Interviewer: The target is the 4-amino-6-deoxy-N-acetyl-D-hexosaminyl-(lipid carrier) acetyltransferase of Agarivorans albus.

Target sequence: MEIISLAKQCLVVGCGSHASSVISVLESVDYEIVGLVDTSKVFDPEEEKSGYKVISTLEIVLKNQAKYKHFACFVAIGDNITRKLVFDQLVFAGFSLPNAISKYAVVDRTVEMGGGNIVFHNAIINANSILGNNNIVNSGVIIEHDCVIKDHSHLAPRSVLCGGGIISSLVFLGASSTVIPSITISESITVGAGAVVIKSTSKIGSSLIGVPAKEYRQ

Starting minibinder: SERERLEAILRFLQFARAAVLRLLMAVQRSGDSDAAFDEMRRNAGNEDDKRKVRELFRRRIRVVRFLYGLLGEVNFAIAEVERELERA

All structures and outcomes here are computed predictions, with nothing measured in a lab.

In the first round, binder Arg17 hydrogen-bonds to the backbone of target Ala93 and Gly94, and binder Ile78 rests against target Lys69. Do Arg17 to Phe and Ile78 to Val weaken binding?

Designer: Yes, predicted binding is far weaker, and the start remains the running best. No reliable bound arrangement emerges. Phenylalanine cannot replace arginine's hydrogen bonds, a plausible cause, though the valine may contribute.

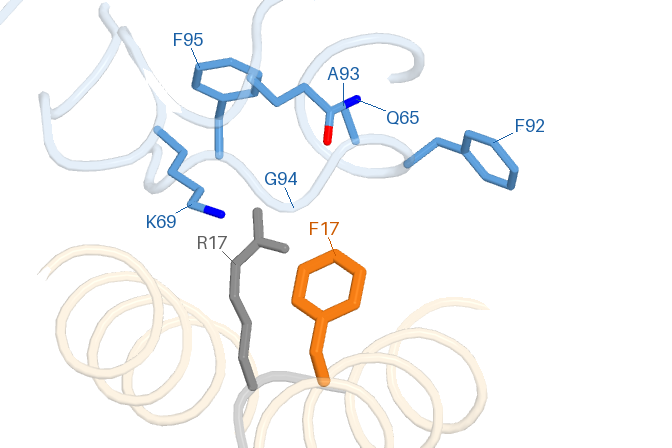
Arg17 to Phe near target Ala93 and Gly94, with the old side chain gray, the new one orange and target residues blue. Dashes in these pictures mark polar contacts in a single prediction; the text goes by what most predictions agree on, which may be fewer bonds.

Interviewer: Binder Gln28 hydrogen-bonds to target Asn133, and binder Arg65 lies against target Gly114. With Gln28 to Leu and Arg65 to Lys, is the variant stronger than the running best?

Designer: No, it is predicted to be equivalent, so neither is kept. The leucine only grazes target Val91 and Asn133, and the lysine brushes target Met113 and Gly114. Both original contacts seem dispensable.

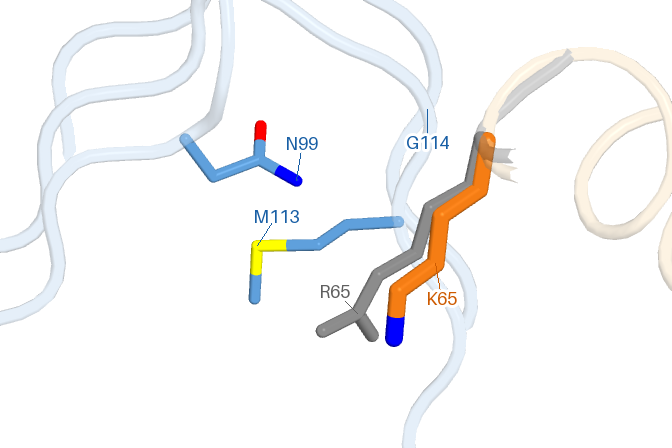
Arg65 to Lys beside target Met113 and Gly114.

Interviewer: Binder Leu24 just reaches target Val91, while binder Tyr68 sits against target Val91 and Gly115. Can you tell me whether Leu24 to Tyr and Tyr68 to Phe damage the interface?

Designer: No, predicted binding holds, and the running best stays. Both new rings contact target Val91, and Phe68 also meets target Phe87 and Gly115, with a backbone hydrogen bond to target Ser96. This largely nonpolar patch apparently has little need for the hydroxyl of binder Tyr68.

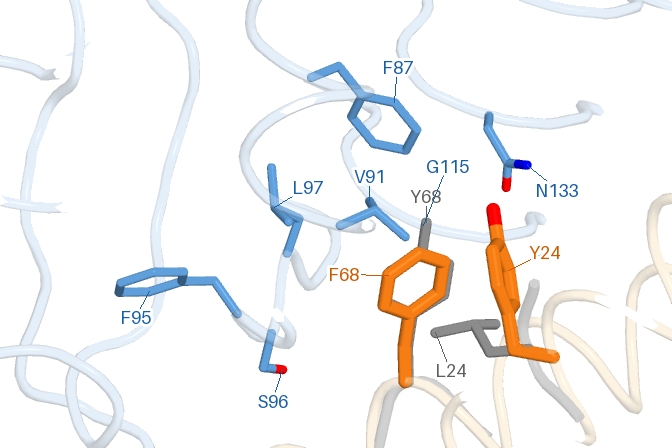
Tyr68 to Phe and Leu24 to Tyr near target Phe87, Val91 and Gly115.

Interviewer: Binder Gly72 hardly touches target Ser96, and binder Ala79 contacts target His70. Your verdict on Gly72 to Gln and Ala79 to Tyr: tighter, looser or the same?

Designer: Tighter, by prediction, and this becomes the running best. The glutamine reaches target Ser96 and Pro98, the tyrosine lies against target His70, and binder Asn75 gains a hydrogen bond to target Ser96. Larger side chains probably fill unused space, and replacing glycine may steady the third helix. Neither substitution can take sole credit.

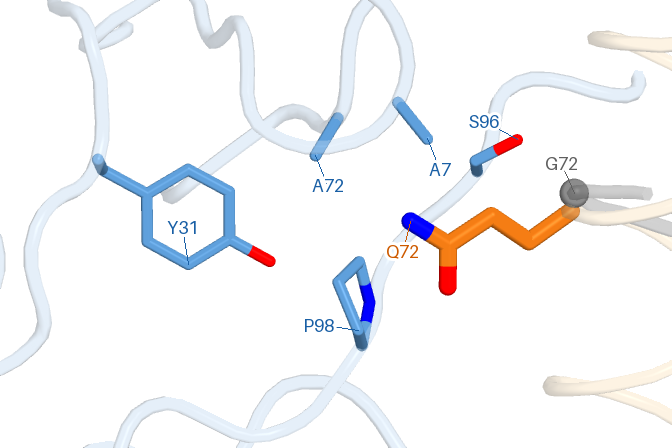
Gly72 to Gln beside target Ser96 and Pro98.

Interviewer: Binder Leu21 rests on target Gly94, and binder Arg65 on target Gly114. Do Leu21 to Trp and Arg65 to Ser weaken binding?

Designer: Yes, in the prediction they do, so both are dropped. The tryptophan contacts target Asp88, Val91 and Phe92, while the serine only skims target Gly114. The binder shifts, and its Arg17 loses the hydrogen bonds to target Ala93 and Gly94. The bulky ring may push it out of position, although the serine's part is unresolved.

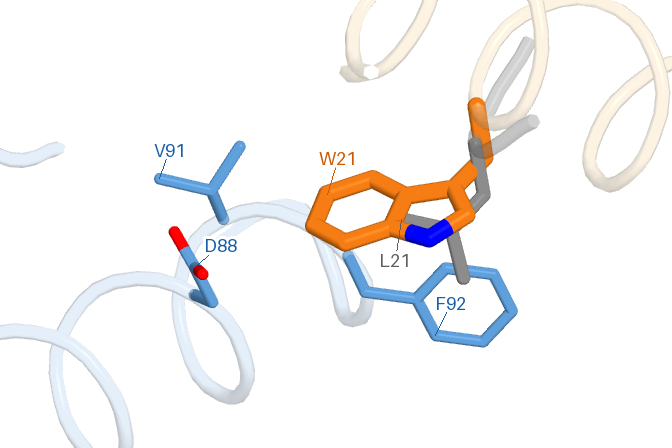
Leu21 to Trp near target Asp88, Val91 and Phe92, with the old binder overlaid on the new pose.

Interviewer: Binder Met25 lies against target Val91 and Phe92, and binder Gln28 bonds to target Asn133. Do Met25 to Leu and Gln28 to Leu make a stronger binder than the running best?

Designer: No, an equivalent one by prediction, and neither carries forward. Leu25 keeps methionine's partners, as suits a similarly hydrophobic side chain. Leu28 gives up the hydrogen bond, again at no evident cost.

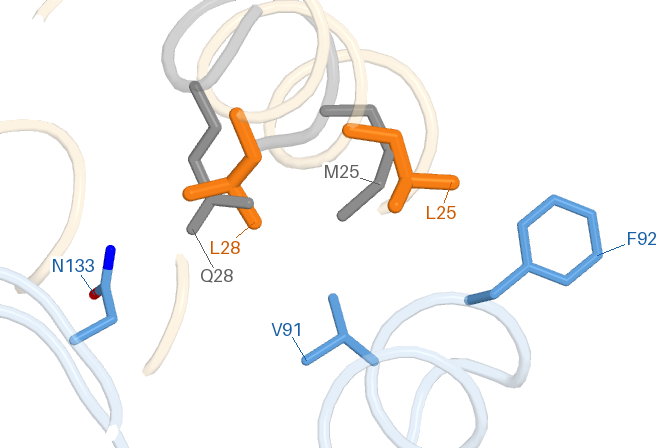
Met25 to Leu and Gln28 to Leu near target Val91, Phe92 and Asn133.

Interviewer: Binder Phe66 has no lasting target contact, and binder Tyr79 leans on target His70. Would Phe66 to Glu and Tyr79 to Phe damage the interface?

Designer: No, binding is expected to hold, leaving the running best unchanged. The glutamate also stays clear of the target, and the phenylalanine still meets target His70. The tyrosine's hydroxyl therefore looks optional.

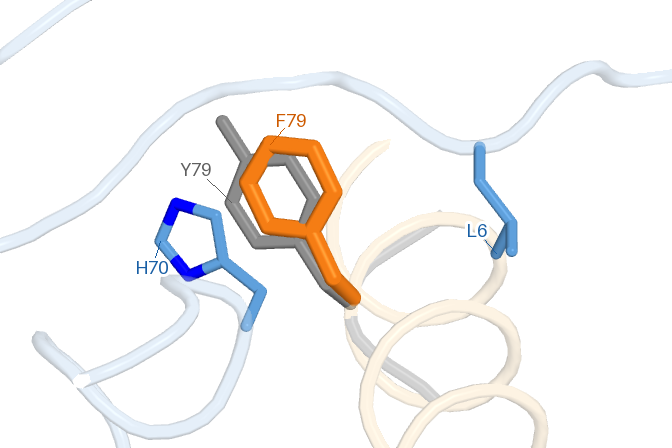
Tyr79 to Phe beside target Leu6 and His70.

Interviewer: Binder Gln28 bonds to target Asn133, and binder Phe76 contacts target Ile3 and Leu6. Are Gln28 to Leu and Phe76 to Ile tighter, looser or the same?

Designer: The same, as modelled, so neither is kept. Leu28 again makes only glancing contact, while the isoleucine settles against target Leu6 and Ala7. That nonpolar stretch of target helix seems to accept a branched side chain as readily as a ring.

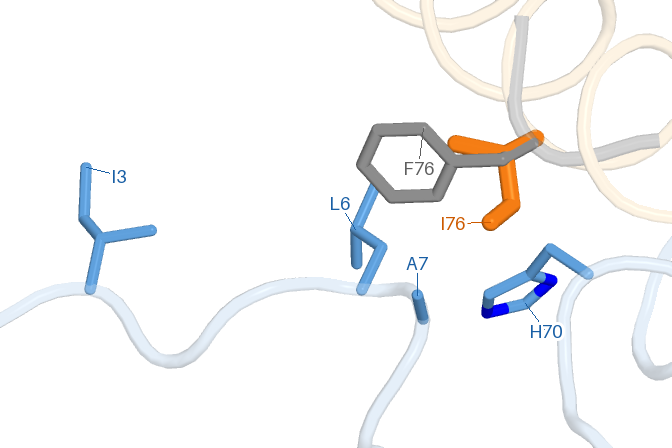
Phe76 to Ile near target Ile3, Leu6 and Ala7.

Interviewer: Binder Leu21 sits on target Gly94, and binder Asp32 has no steady partner on the target. Do Leu21 to Met and Asp32 to Met weaken binding?

Designer: No, predicted binding looks unaffected, and the running best stands. Met21 keeps the contact with target Gly94, and Met32 finds no regular partner. A flexible, unbranched chain probably fits the space leucine occupies.

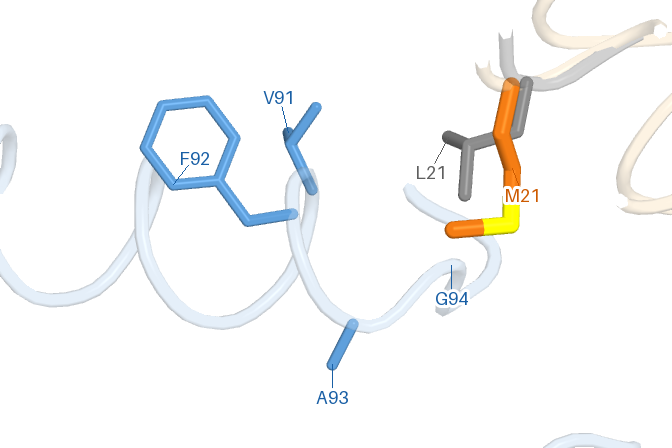
Leu21 to Met beside target Ala93 and Gly94.

Interviewer: Starting again from binder Leu21 on target Gly94, take Leu21 to Phe with Glu80 to Ser. Binder Glu80 makes no consistent target contact. Is this variant stronger than the running best?

Designer: No, it is predicted to be far weaker and is discarded. The phenylalanine contacts target Phe92 and Gly94, and the serine has no steady partner. Binder Arg17 loses its bonds to the target backbone and ends up near the like-charged target Lys69. The parallel with tryptophan suggests that a ring at binder position 21 dislodges Arg17, though neither ring appears without a second substitution.

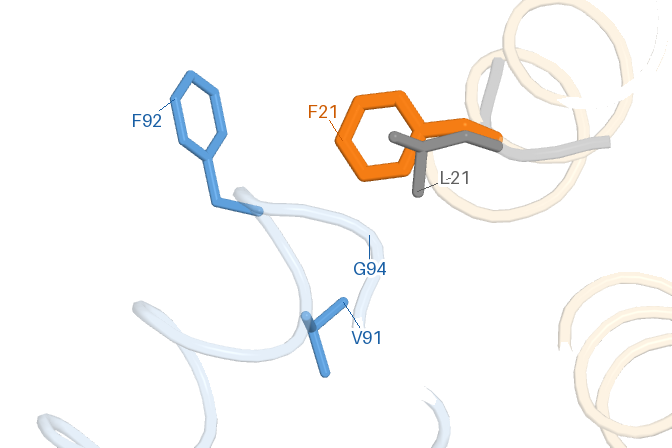
Leu21 to Phe near target Val91, Phe92 and Gly94.

Interviewer: Binder Tyr68 now touches target Phe87, Val91, Leu97 and Gly115, and binder Tyr79 meets target His70. Can you say whether Tyr68 to Gly and Tyr79 to Phe damage the interface?

Designer: No, predicted binding holds, though neither is adopted. The glycine merely grazes target Ser96, and the phenylalanine stays on target His70. The contacts don't explain why losing so much packing costs so little.

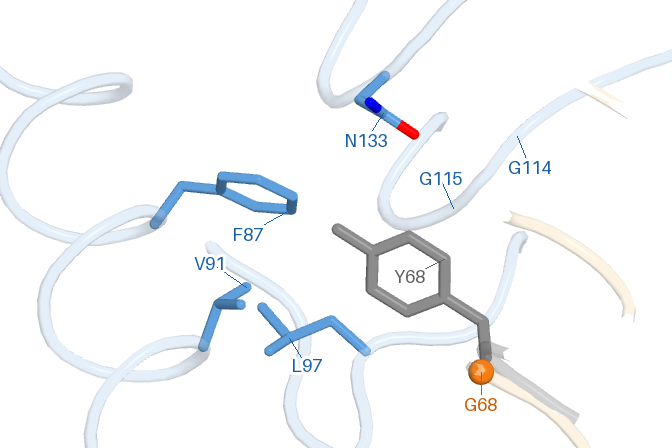
Tyr68 to Gly near target Phe87, Val91, Leu97 and Gly115.

Interviewer: Binder Gln28 bonds to target Asn133, and binder Arg62 forms a salt bridge with target Glu112. What is the verdict on Gln28 to Asn and Arg62 to Gln?

Designer: The same predicted binding, so the running best stays. The shorter asparagine scarcely reaches target Asn133. The glutamine lies against target Glu112 and hydrogen-bonds to it, suggesting that a neutral donor can stand in for the charge.

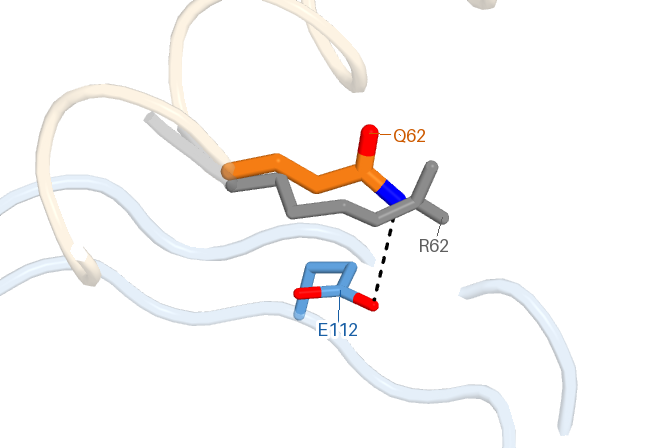
Arg62 to Gln beside target Glu112.

Interviewer: Binder Met25 contacts target Val91 and Phe92, and binder Arg41, on the second helix, lies against target Ile166. Do Met25 to Leu and Arg41 to Met weaken binding?

Designer: No, they are predicted to strengthen it, giving a new running best. Leu25 contacts target Phe92, and Met41 stays on target Ile166. Binder Phe37 gains contact with target Val148, while binder Arg54 loses its salt bridge to target Asp146. An uncharged, hydrophobic chain plausibly suits the isoleucine better. The earlier neutral result with Leu25 points toward Met41, but that variant also changed Gln28, so the credit stays shared.

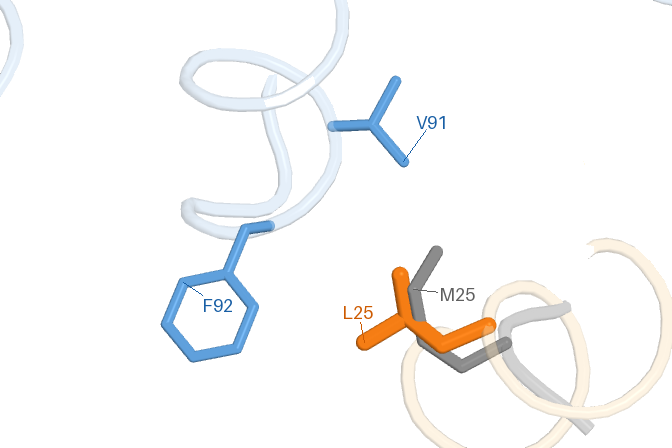
Met25 to Leu beside target Val91 and Phe92.

Interviewer: Binder Arg65 now only brushes target Met113 and Gly114, and binder Glu80 grazes target Leu6. Do Arg65 to Lys and Glu80 to Met give a stronger binder than the running best?

Designer: No, the prediction is equivalent, and both are set aside. The lysine forms a salt bridge with target Glu112, and the methionine has no lasting contact. The bridge may add little because binder Arg62 already pairs with that glutamate.

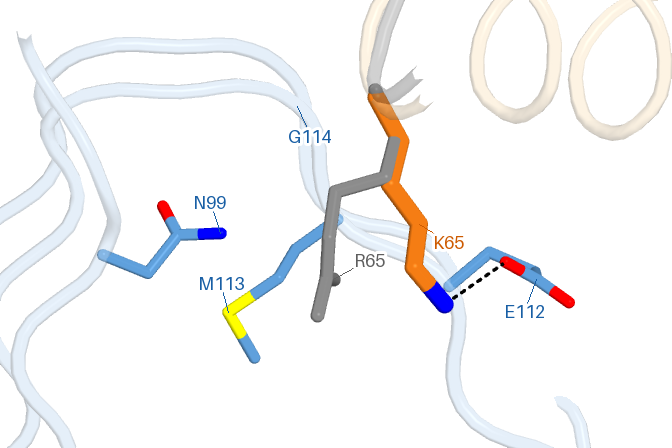
Arg65 to Lys near target Glu112, Met113 and Gly114.

Interviewer: Binder Ala16 has no regular target contact, and binder Arg65 still skims target Met113 and Gly114. Would Ala16 to Arg and Arg65 to Lys damage the interface?

Designer: No, binding is expected to hold, and the running best is unchanged. The new arginine finds no steady partner, and the lysine again bridges to target Glu112. That charge pair seems easy to form but of little benefit.

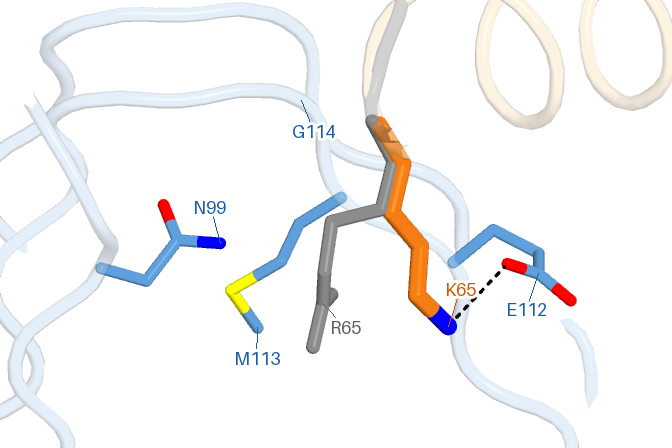
Arg65 to Lys with target Asn99, Glu112, Met113 and Gly114.

Interviewer: Which design is best overall?

Designer: The one carrying Met25 to Leu, Arg41 to Met, Gly72 to Gln and Ala79 to Tyr. Its interface is modelled with confidence, and it is predicted to bind better than the start.

Final sequence: SERERLEAILRFLQFARAAVLRLLLAVQRSGDSDAAFDEMMRNAGNEDDKRKVRELFRRRIRVVRFLYGLLQEVNFAIYEVERELERA

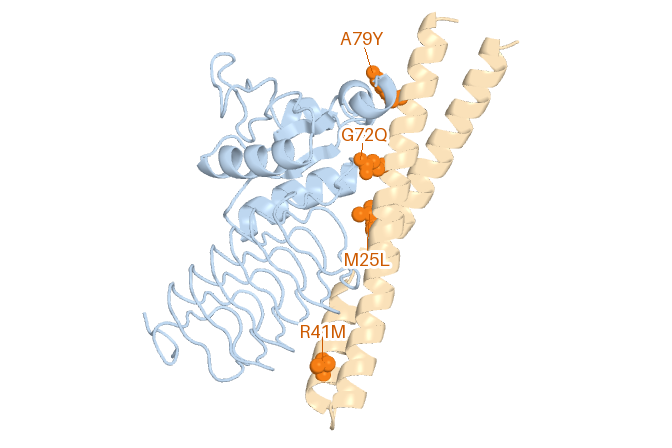
The whole final complex, with the target pale blue, the binder pale orange and side chains that differ from the start as orange spheres.

Interviewer: What does this target want from a binder?

Designer: The predictions favor arginine at binder position 17, bonding to the backbone of target Ala93 and Gly94, with leucine or methionine beside it at 21. They favor glutamine at 72 against target Ser96 and Pro98 together with an aromatic ring at 79 against target His70. Leucine at 25 on target Phe92 and methionine at 41 on target Ile166 are likewise favored as a pair.

Binder Phe37, Phe57 and Ile61 cover the hydrophobic surface around target Ile130 and Val148, while binder Arg58 and Asn75 bond to the target backbone. None of these is varied, so their importance is inferred from contacts alone. Binder positions 28, 62, 68 and 76 tolerate the replacements tried, as does 65 with lysine.

The predictions argue against aromatic rings at binder positions 17 and 21, since every variant carrying one fares worse and loses either the Arg17 hydrogen bonds or a reliable pose altogether.